# Shaping a minibinder to the surface of IscA

The iron-sulfur cluster assembly protein IscA, here from Bacillota, poses a mixed chemical problem. Its surface sets nonpolar side chains among charged ones, on strands and loops with accessible backbone groups. A binder must cover the greasy parts while leaving the polar groups either paired or in contact with water.

The target sequence is: MIVITEKAINFLNKKGRREVIIEYPEYRASCECAFVQVPEIFAKKPKTEENYCKTVVDGVEVFLSKQVALPAENDVTIDLDSFLGIKSLTVSGFKSED

The starting minibinder, 82 residues long, is: NEEEEMEEAQGDAKDAEAFLKMARKRAAQEIRRLMRQLMQAKRRGASHRELVRLQQKLRRFMRILRFLRRKLAKVRARRLNN

Computed backbone of the complex, before any changes:
Amino acid sequence: MIVITEKAINFLNKKGRREVIIEYPEYRASCECAFVQVPEIFAKKPKTEENYCKTVVDGVEVFLSKQVALPAENDVTIDLDSFLGIKSLTVSGFKSED
Amino acid sequence: NEEEEMEEAQGDAKDAEAFLKMARKRAAQEIRRLMRQLMQAKRRGASHRELVRLQQKLRRFMRILRFLRRKLAKVRARRLNN
């Protein structure tokens, strides 16, 4: 199940944004330190919807990449983090066990 | 569109540049620290969960640094037009 914290909902509302994408990021040449593949969240609308499964959680359209599997045993949480007042969405709870 | 994913810290143009320079330095320091931690964790055979946690943190700061660099370039361009 996907859950969104109040902080994340408030952030999206302030931005006037109702869409998020959860997918494996593209590792560009500038990121040579990627040792593991984990999904990330982006506050944007997909260019095309064909590679995503759309669901609505608390009024937010969540576009989950078809390559990303939701865990059966726990929730996936969309939350908000802050660094020196710079806020960005985070996602956690995906299966990362060996 | 990645720039729109983050909330900007706002202030006077002069104060904004000083803040952005400080924030850029702090983000770069965190990246170096996390890279060292990640390399050490890999070398000692840390769990996949620990490696995931460290890598997620590192990638978040890399996005923050990119945002700060873009923002700082915009502020400096405006100053040069004065």
């Amino acid at each position: 199940m996907i859950v969104i914290t109040e902080k994340a909902i408030n952030f999206l509302n302030k931005k006037g944004r109702r869409e998020v994408i959860i997918e494996y990021p593209e590792y560009r040449a500038s990121c040579e330190c990627a040792f593991v593949q984990v999904p990330e969240i982006f506050a944007k609308k997909p260019k095309t919807e064909e590679n995503y499964c759309k669901t609505v959680v608390d009024g937010v359209e969540v576009f989950l990449s078809k390559q990303v599997a939701l865990p059966a045993e726990n929730d996936v949480t969309i939350d908000l983090d802050s660094f020196l007042g710079i806020k960005s969405l985070t996602v956690s709870g995906f299966k990362s066990e060996d | 569109n990645e720039e729109e994913e983050m909330e900007e810290a706002q202030g006077d143009a002069k104060d904004a540049e000083a803040f952005l320079k400080m924030a850029r330095k702090r983000a770069a320091q965190e990246i170096r620290r996390l890279m060292r931690q990640l390399m050490q964790a890999k070398r000692r055979g840390a769990s996949h969960r620990e490696l995931v946690r460290l890598q997620q943190k590192l990638r978040r700061f890399m996005r923050i640094l990119r945002f700060l660099r873009r923002k700082l370039a915009k502020v400096r361009a405006r100053r040069l037009n004065n």

The binder meets the target with an extended, acidic N-terminal segment and two helices. Each round applies a set of changes to the best design so far and is compared with it. All structures and binding effects here are computed, and however reasonable they look, none has been measured.

## Round 1

With A23P/R59G/R60K/L68F, computed binding goes down sharply. The variant cannot be placed reliably, so only the old contacts offer clues. Binder Arg59 lies against target Pro25 and Tyr27 and forms a salt bridge with Glu40, which glycine cannot do. Proline and glycine may also destabilize the helices, although the individual effects cannot be separated.

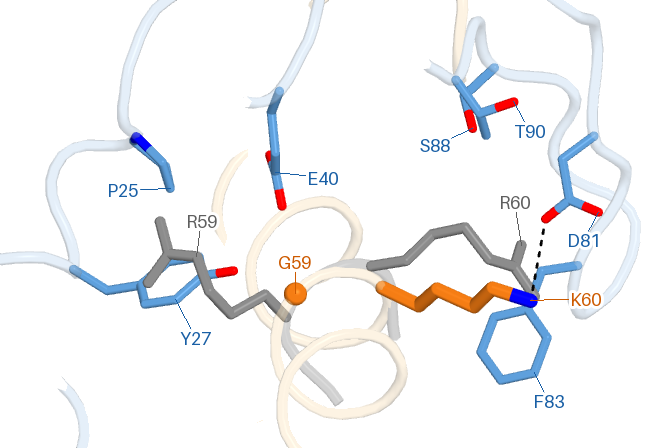
R59G/R60K near target Tyr27, Glu40 and Asp81, with old side chains in gray, new ones in orange and target residues in blue. Throughout, dashed lines are the polar contacts of just the one model drawn; the text counts only contacts that most of the models share.

## Round 2

A27G/K42R leaves predicted binding essentially unchanged. Glycine gives up most of the contact that binder Ala27 has with target Phe83, but binder Glu30 now meets that ring, perhaps compensating. At binder position 42, arginine rests on target Phe35 just as lysine does. The starting design is retained.

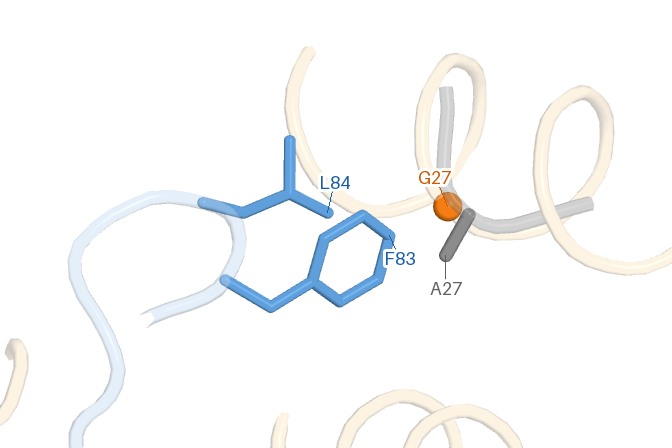
A27G beside target Phe83 and Leu84.

## Round 3

E2Y/E7M/K42L/R63F greatly reduces predicted binding. The binder shifts, and although its Tyr2 reaches target Lys87 and its Leu42 still meets target Phe35, its Met7 and Phe63 find no lasting partners. The backbone hydrogen bond from binder position 7 to target Lys87 disappears, as does the salt bridge from position 63 to target Glu40. Losing these polar links plausibly outweighs the new packing.

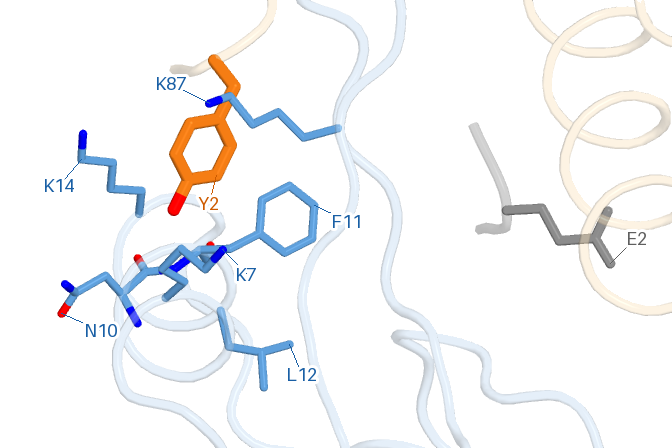
E2Y near target Phe11 and Lys87, with the old binder superimposed on the new pose.

## Round 4

Computed binding falls steeply with M6F/E7K/F19M/L68F, and no dependable complex emerges. In the starting design, the replaced residues all touch the target stretch from Leu84 to Ser88. Larger rings may fit poorly around target Ile86, and a lysine at binder position 7 may be repelled by target Lys15 and Lys87.

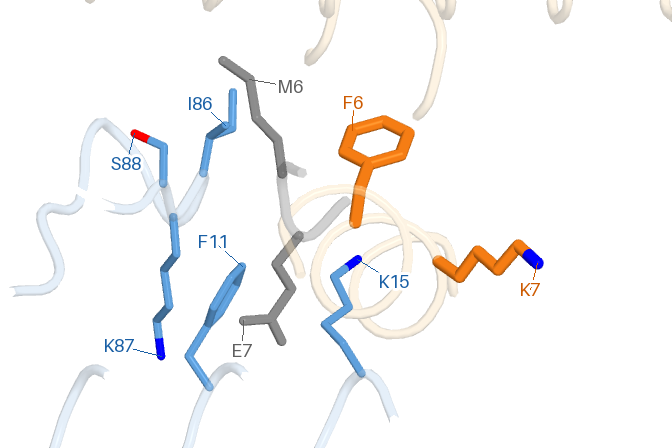
M6F/E7K near target Phe11, Lys15, Ile86 and Lys87, with the variant superimposed on the earlier pose.

## Round 5

After E5M/R66P, predicted binding is about the same. Binder Met5 spreads against target Phe11, Lys15 and Arg17, while proline removes a positive charge close to target Arg28. These apparent benefits may be offset by helix strain and by the loss of binder Met6's backbone hydrogen bond to target Lys15. Neither change is kept.

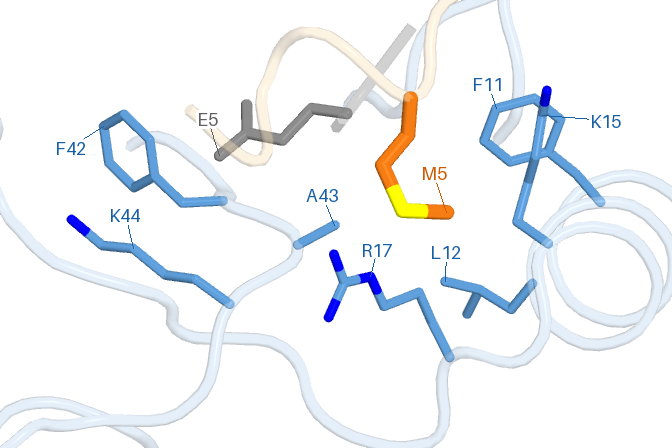
E5M among target Phe11, Lys15, Arg17 and Ala43.

## Round 6

A27I/I64F lowers computed binding. Binder Ile27 still touches target Phe83, but the new ring at position 64 leaves Phe83 for target Ile86 and Ser88. The binder also loses packing on target Leu84 and its backbone bond to target Lys87, suggesting that the added bulk disturbs the surrounding fit.

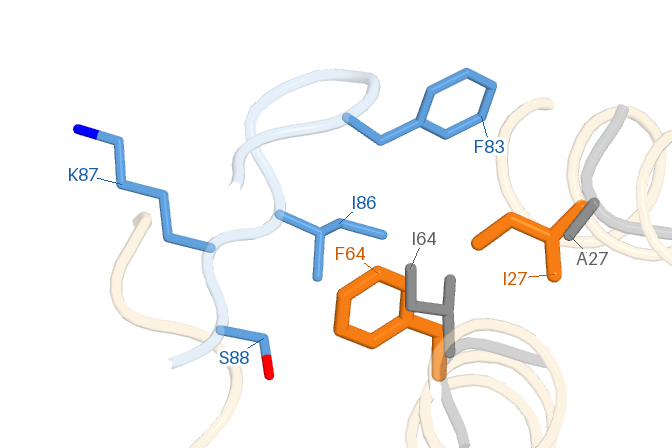
A27I/I64F beside target Phe83, Ile86 and Ser88.

## Round 7

E5T/V52F improves predicted binding. Where binder Val52 touches target Val36 and Val38, phenylalanine spans Val38, Pro39 and Ser96, a patch that appears to suit a broad ring. The pose also shifts: binder Thr5 takes over from Glu7 in pairing with the backbone of target Lys87, and binder Glu3 replaces position 5 against target Phe42 and Ala43. Either change could be responsible, and both are carried forward.

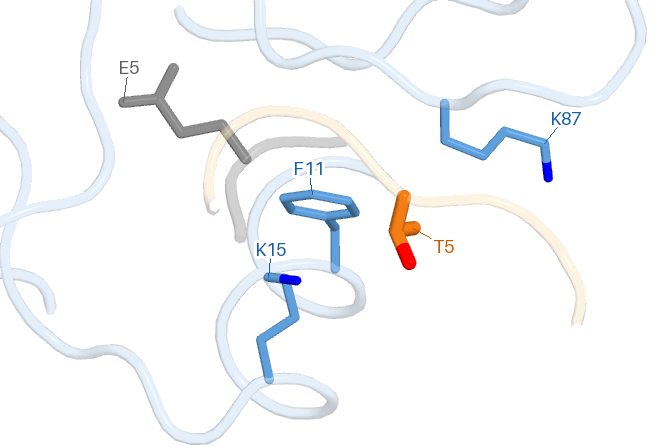
E5T near target Phe11, Lys15 and Lys87, with the old binder overlaid on the new pose.

## Round 8

Predicted binding is much reduced by E4L/R49E/Q55E/F61A, and the variant's placement is uncertain. Binder Gln55 sits among target Ala34, Val36 and Val38, a nonpolar setting in which a charged glutamate is probably costly. Alanine at binder position 61 also removes a ring that lies against target Phe83.

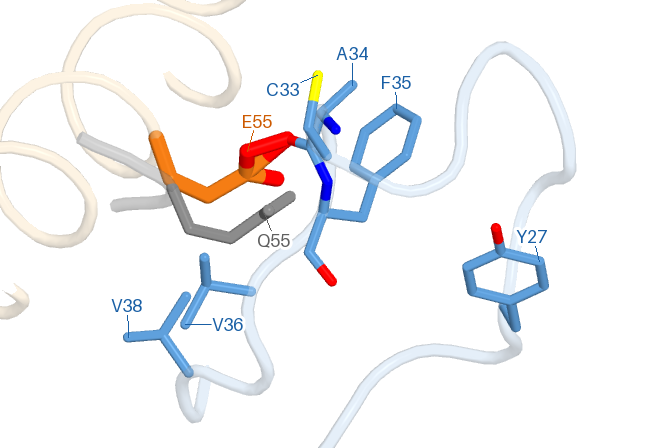
Q55E beside target Ala34, Val36 and Val38.

## Round 9

With E3D/A23K/H48R/Q55M, computed binding goes up. Binder Met55 keeps glutamine's contacts with target Val36 and Val38 and extends to Tyr27 and Cys33, as might be expected of a flexible, nonpolar chain. Binder Lys23 packs against target Leu84 and hydrogen-bonds to its backbone, where alanine hardly reaches.

Binder Asp3 and Arg48 engage the target less than their predecessors, so positions 23 and 55 are the likelier contributors, though neither is tested alone. All four changes enter the best design so far.

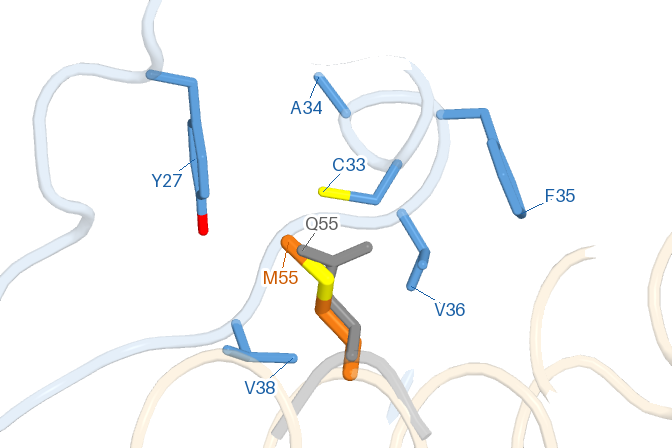
Q55M among target Tyr27, Cys33, Val36 and Val38.

## Round 10

K23I/Q56I/L58R/R60T sends computed binding far down, leaving no trustworthy model of the complex. Isoleucine cannot supply the side-chain hydrogen bond from binder Lys23 to target Leu84, and arginine puts a charge where binder Leu58 meets target Cys33. Both are plausible costs. The salt bridge from binder Arg60 to target Asp81 is also removed, but its worth cannot be judged here.

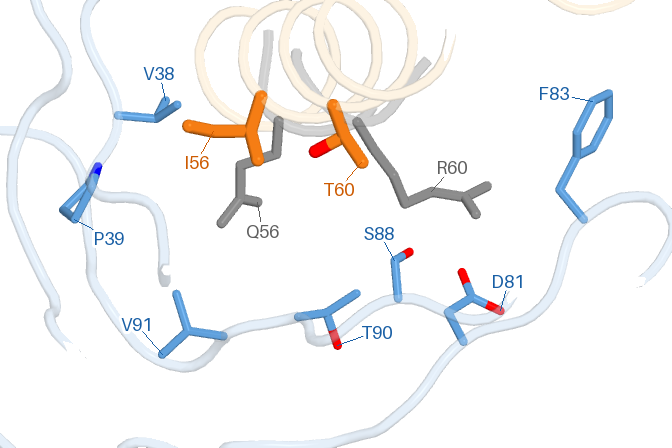
Q56I/R60T near target Val38, Asp81 and Phe83, with the variant overlaid on the earlier pose.

## Round 11

For T5I/E7K/R60H/R63F, predicted binding is greatly reduced, and again no clear pose is found. Binder Arg63 normally pairs with target Glu40, hydrogen-bonds to the backbone of Ile41 and leans on Phe42. Phenylalanine could imitate only the packing. R63F and E7K have each accompanied a large loss before, which casts suspicion on both without isolating either.

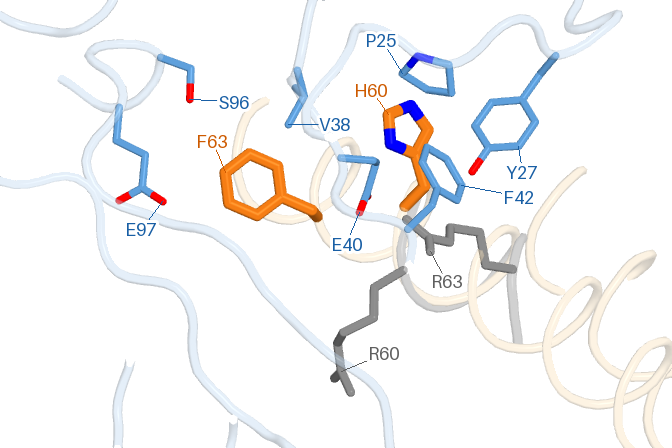
R60H/R63F with target Tyr27, Glu40 and Phe42.

## Round 12

N1I/R63K reduces predicted binding. Binder Lys63 preserves the polar links to target Glu40 and Ile41 but loses the contact with Phe42, which may prefer arginine's flat guanidinium group. However, binder Ile1 now touches target Lys44, and the N-terminal segment gains hydrogen bonds, so the contacts explain the decline only in part.

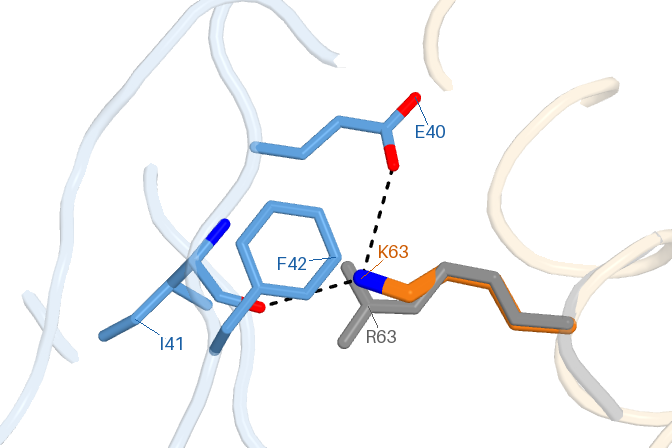
R63K beside target Glu40, Ile41 and Phe42.

## Round 13

Computed binding drops heavily after R48K/F61R, and the variant has no well-defined position on the target. The first change is conservative and affects a residue that only grazes the surface. The second is the stronger suspect, since it replaces a ring lying against target Phe83 with a charged chain. The loss accompanying F61A in round 8 fits this reading.

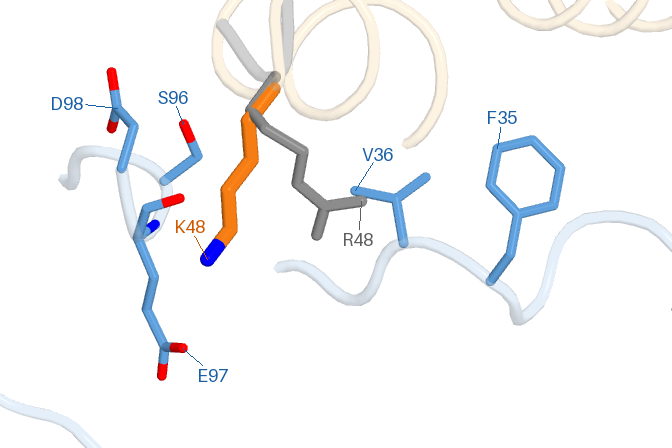
R48K near target Phe35, Val36, Ser96 and Glu97, with the variant superimposed on the earlier pose.

## Round 14

D12P/R60Y raises computed binding. Binder Tyr60 gives up arginine's salt bridge with target Asp81 and instead lies across Asp81, Phe83 and Thr90. Covering this partly nonpolar patch may be worth more than the ion pair. Binder Pro12 makes no persistent contact but could stiffen the loop after the N-terminal segment, where binder Asn1 and Glu2 now bond to target Lys45 and Arg17, respectively. The credit cannot be divided, and both changes are kept.

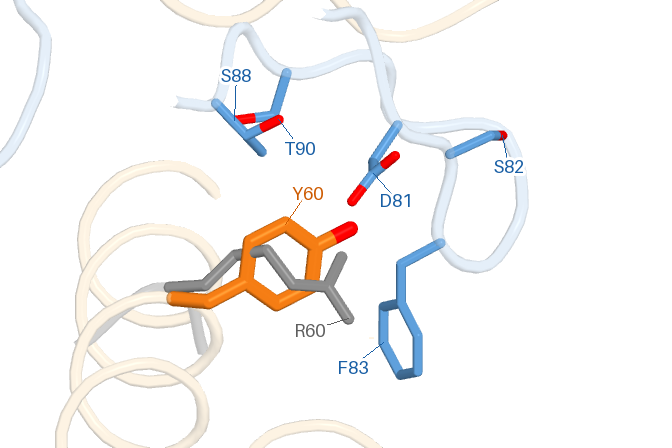
R60Y beside target Asp81, Phe83 and Thr90.

## Round 15

N1S/D3E/K42L/R48G brings a large reduction in predicted binding. The binder adopts a different pose, in which none of the new residues holds a steady contact. Binder Asn1's hydrogen bond to target Lys45 is gone, along with Lys42's packing on target Phe35 and the salt bridge that Arg48 by now makes with target Glu97. So broad a rearrangement cannot be traced to one change.

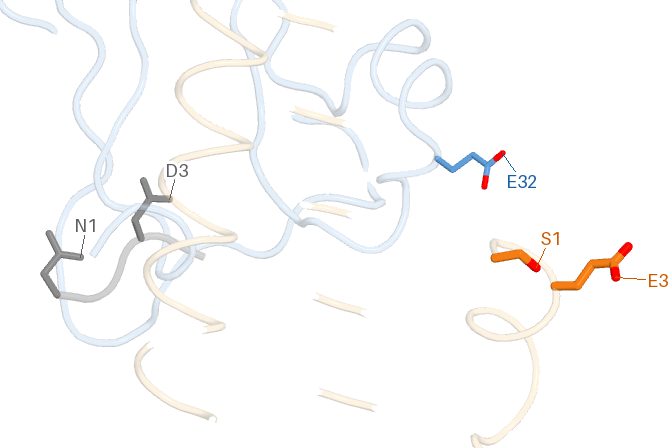
N1S/D3E with target Glu32, the old binder being overlaid on the new pose.

## Round 16

With E4F/E8H, computed binding goes down. Binder Glu4 forms a salt bridge with target Arg17 and pairs with the backbone of Ala43. Phenylalanine abandons both for target Lys15 and Ser88, and the binder's first two residues lose their bonds to target Lys45 and Arg17. The acid may therefore help position this whole segment. Binder His8 loses the faint contact that glutamate has with target Gly85 and Ile86.

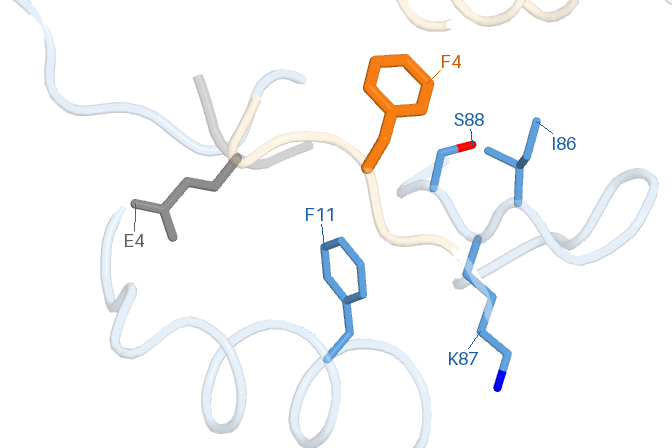
E4F near target Phe11, Lys87 and Ser88, with the old binder superimposed on the new pose.

## Round 17

Predicted binding is reduced with E8H/R69K. Binder position 8 again loses only a glancing contact, and position 69 has no regular partner before or after. Elsewhere, binder Arg48 loses its salt bridge to target Glu97. The local contacts do not explain the result, though less negative charge near the target's lysines might matter.

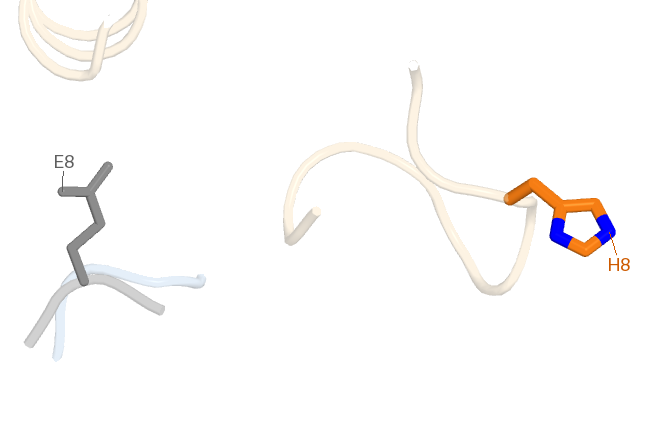
E8H with the old binder overlaid on the new pose and no target residue close enough to draw.

## Round 18

E4F/R44Q lowers computed binding. Binder position 44 has no stable contact in either form, while binder Phe4 again forfeits the links to target Arg17 and Ala43, and the chain's tip releases target Lys45. New contacts from binder Asp3 and Thr5 apparently do not compensate. The resemblance to round 16 points to E4F as the probable cause.

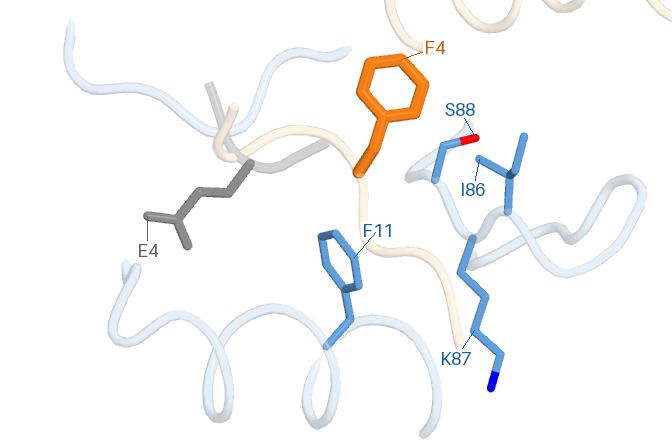
E4F beside target Phe11, Ile86 and Ser88, with the old binder overlaid on the new pose.

## The final design

The best design overall is that of round 14, which carries E3D/E5T/D12P/A23K/H48R/V52F/Q55M/R60Y. Its predicted binding is greatly improved over the start, and its interface is modelled with confidence.

Its sequence is: NEDETMEEAQGPAKDAEAFLKMKRKRAAQEIRRLMRQLMQAKRRGASRRELFRLMQKLRYFMRILRFLRRKLAKVRARRLNN

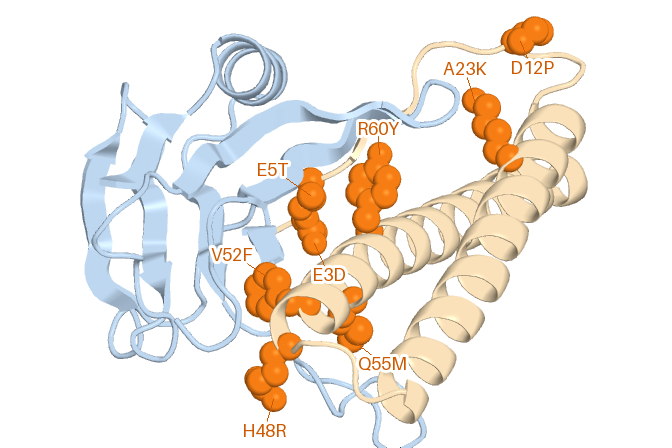
The final complex, with the target in pale blue, the binder in pale orange and side chains that differ from the start as orange spheres.

## What this target asks of a binder

Because the changes come in groups, preferences at single positions remain inferences. On the second helix, the predictions favor broad nonpolar coverage: an aromatic ring at binder position 52 against target Val38 and Pro39, a flexible hydrophobic chain at 55 between target Tyr27 and Val36, and rings at 60 and 61 around target Phe83. Polar contacts complement this packing, with binder Arg59 and Arg63 paired to target Glu40 and a long hydrogen-bond donor at binder position 23 reaching the backbone of target Leu84.

The predictions also favor an extended, acidic N-terminal segment that pairs with the target's backbone, placing binder Glu4 at target Arg17, binder Thr5 at target Ala43 and Leu89, and binder Glu7 at target Lys14 and Lys15. They argue against removing those acids, putting charge at binder positions 55, 58 or 61, replacing Arg63, or enlarging positions 27 and 64 together. Added hydrophobic surface appears most useful where it meets a nonpolar patch and leaves the binder's main polar anchors in place.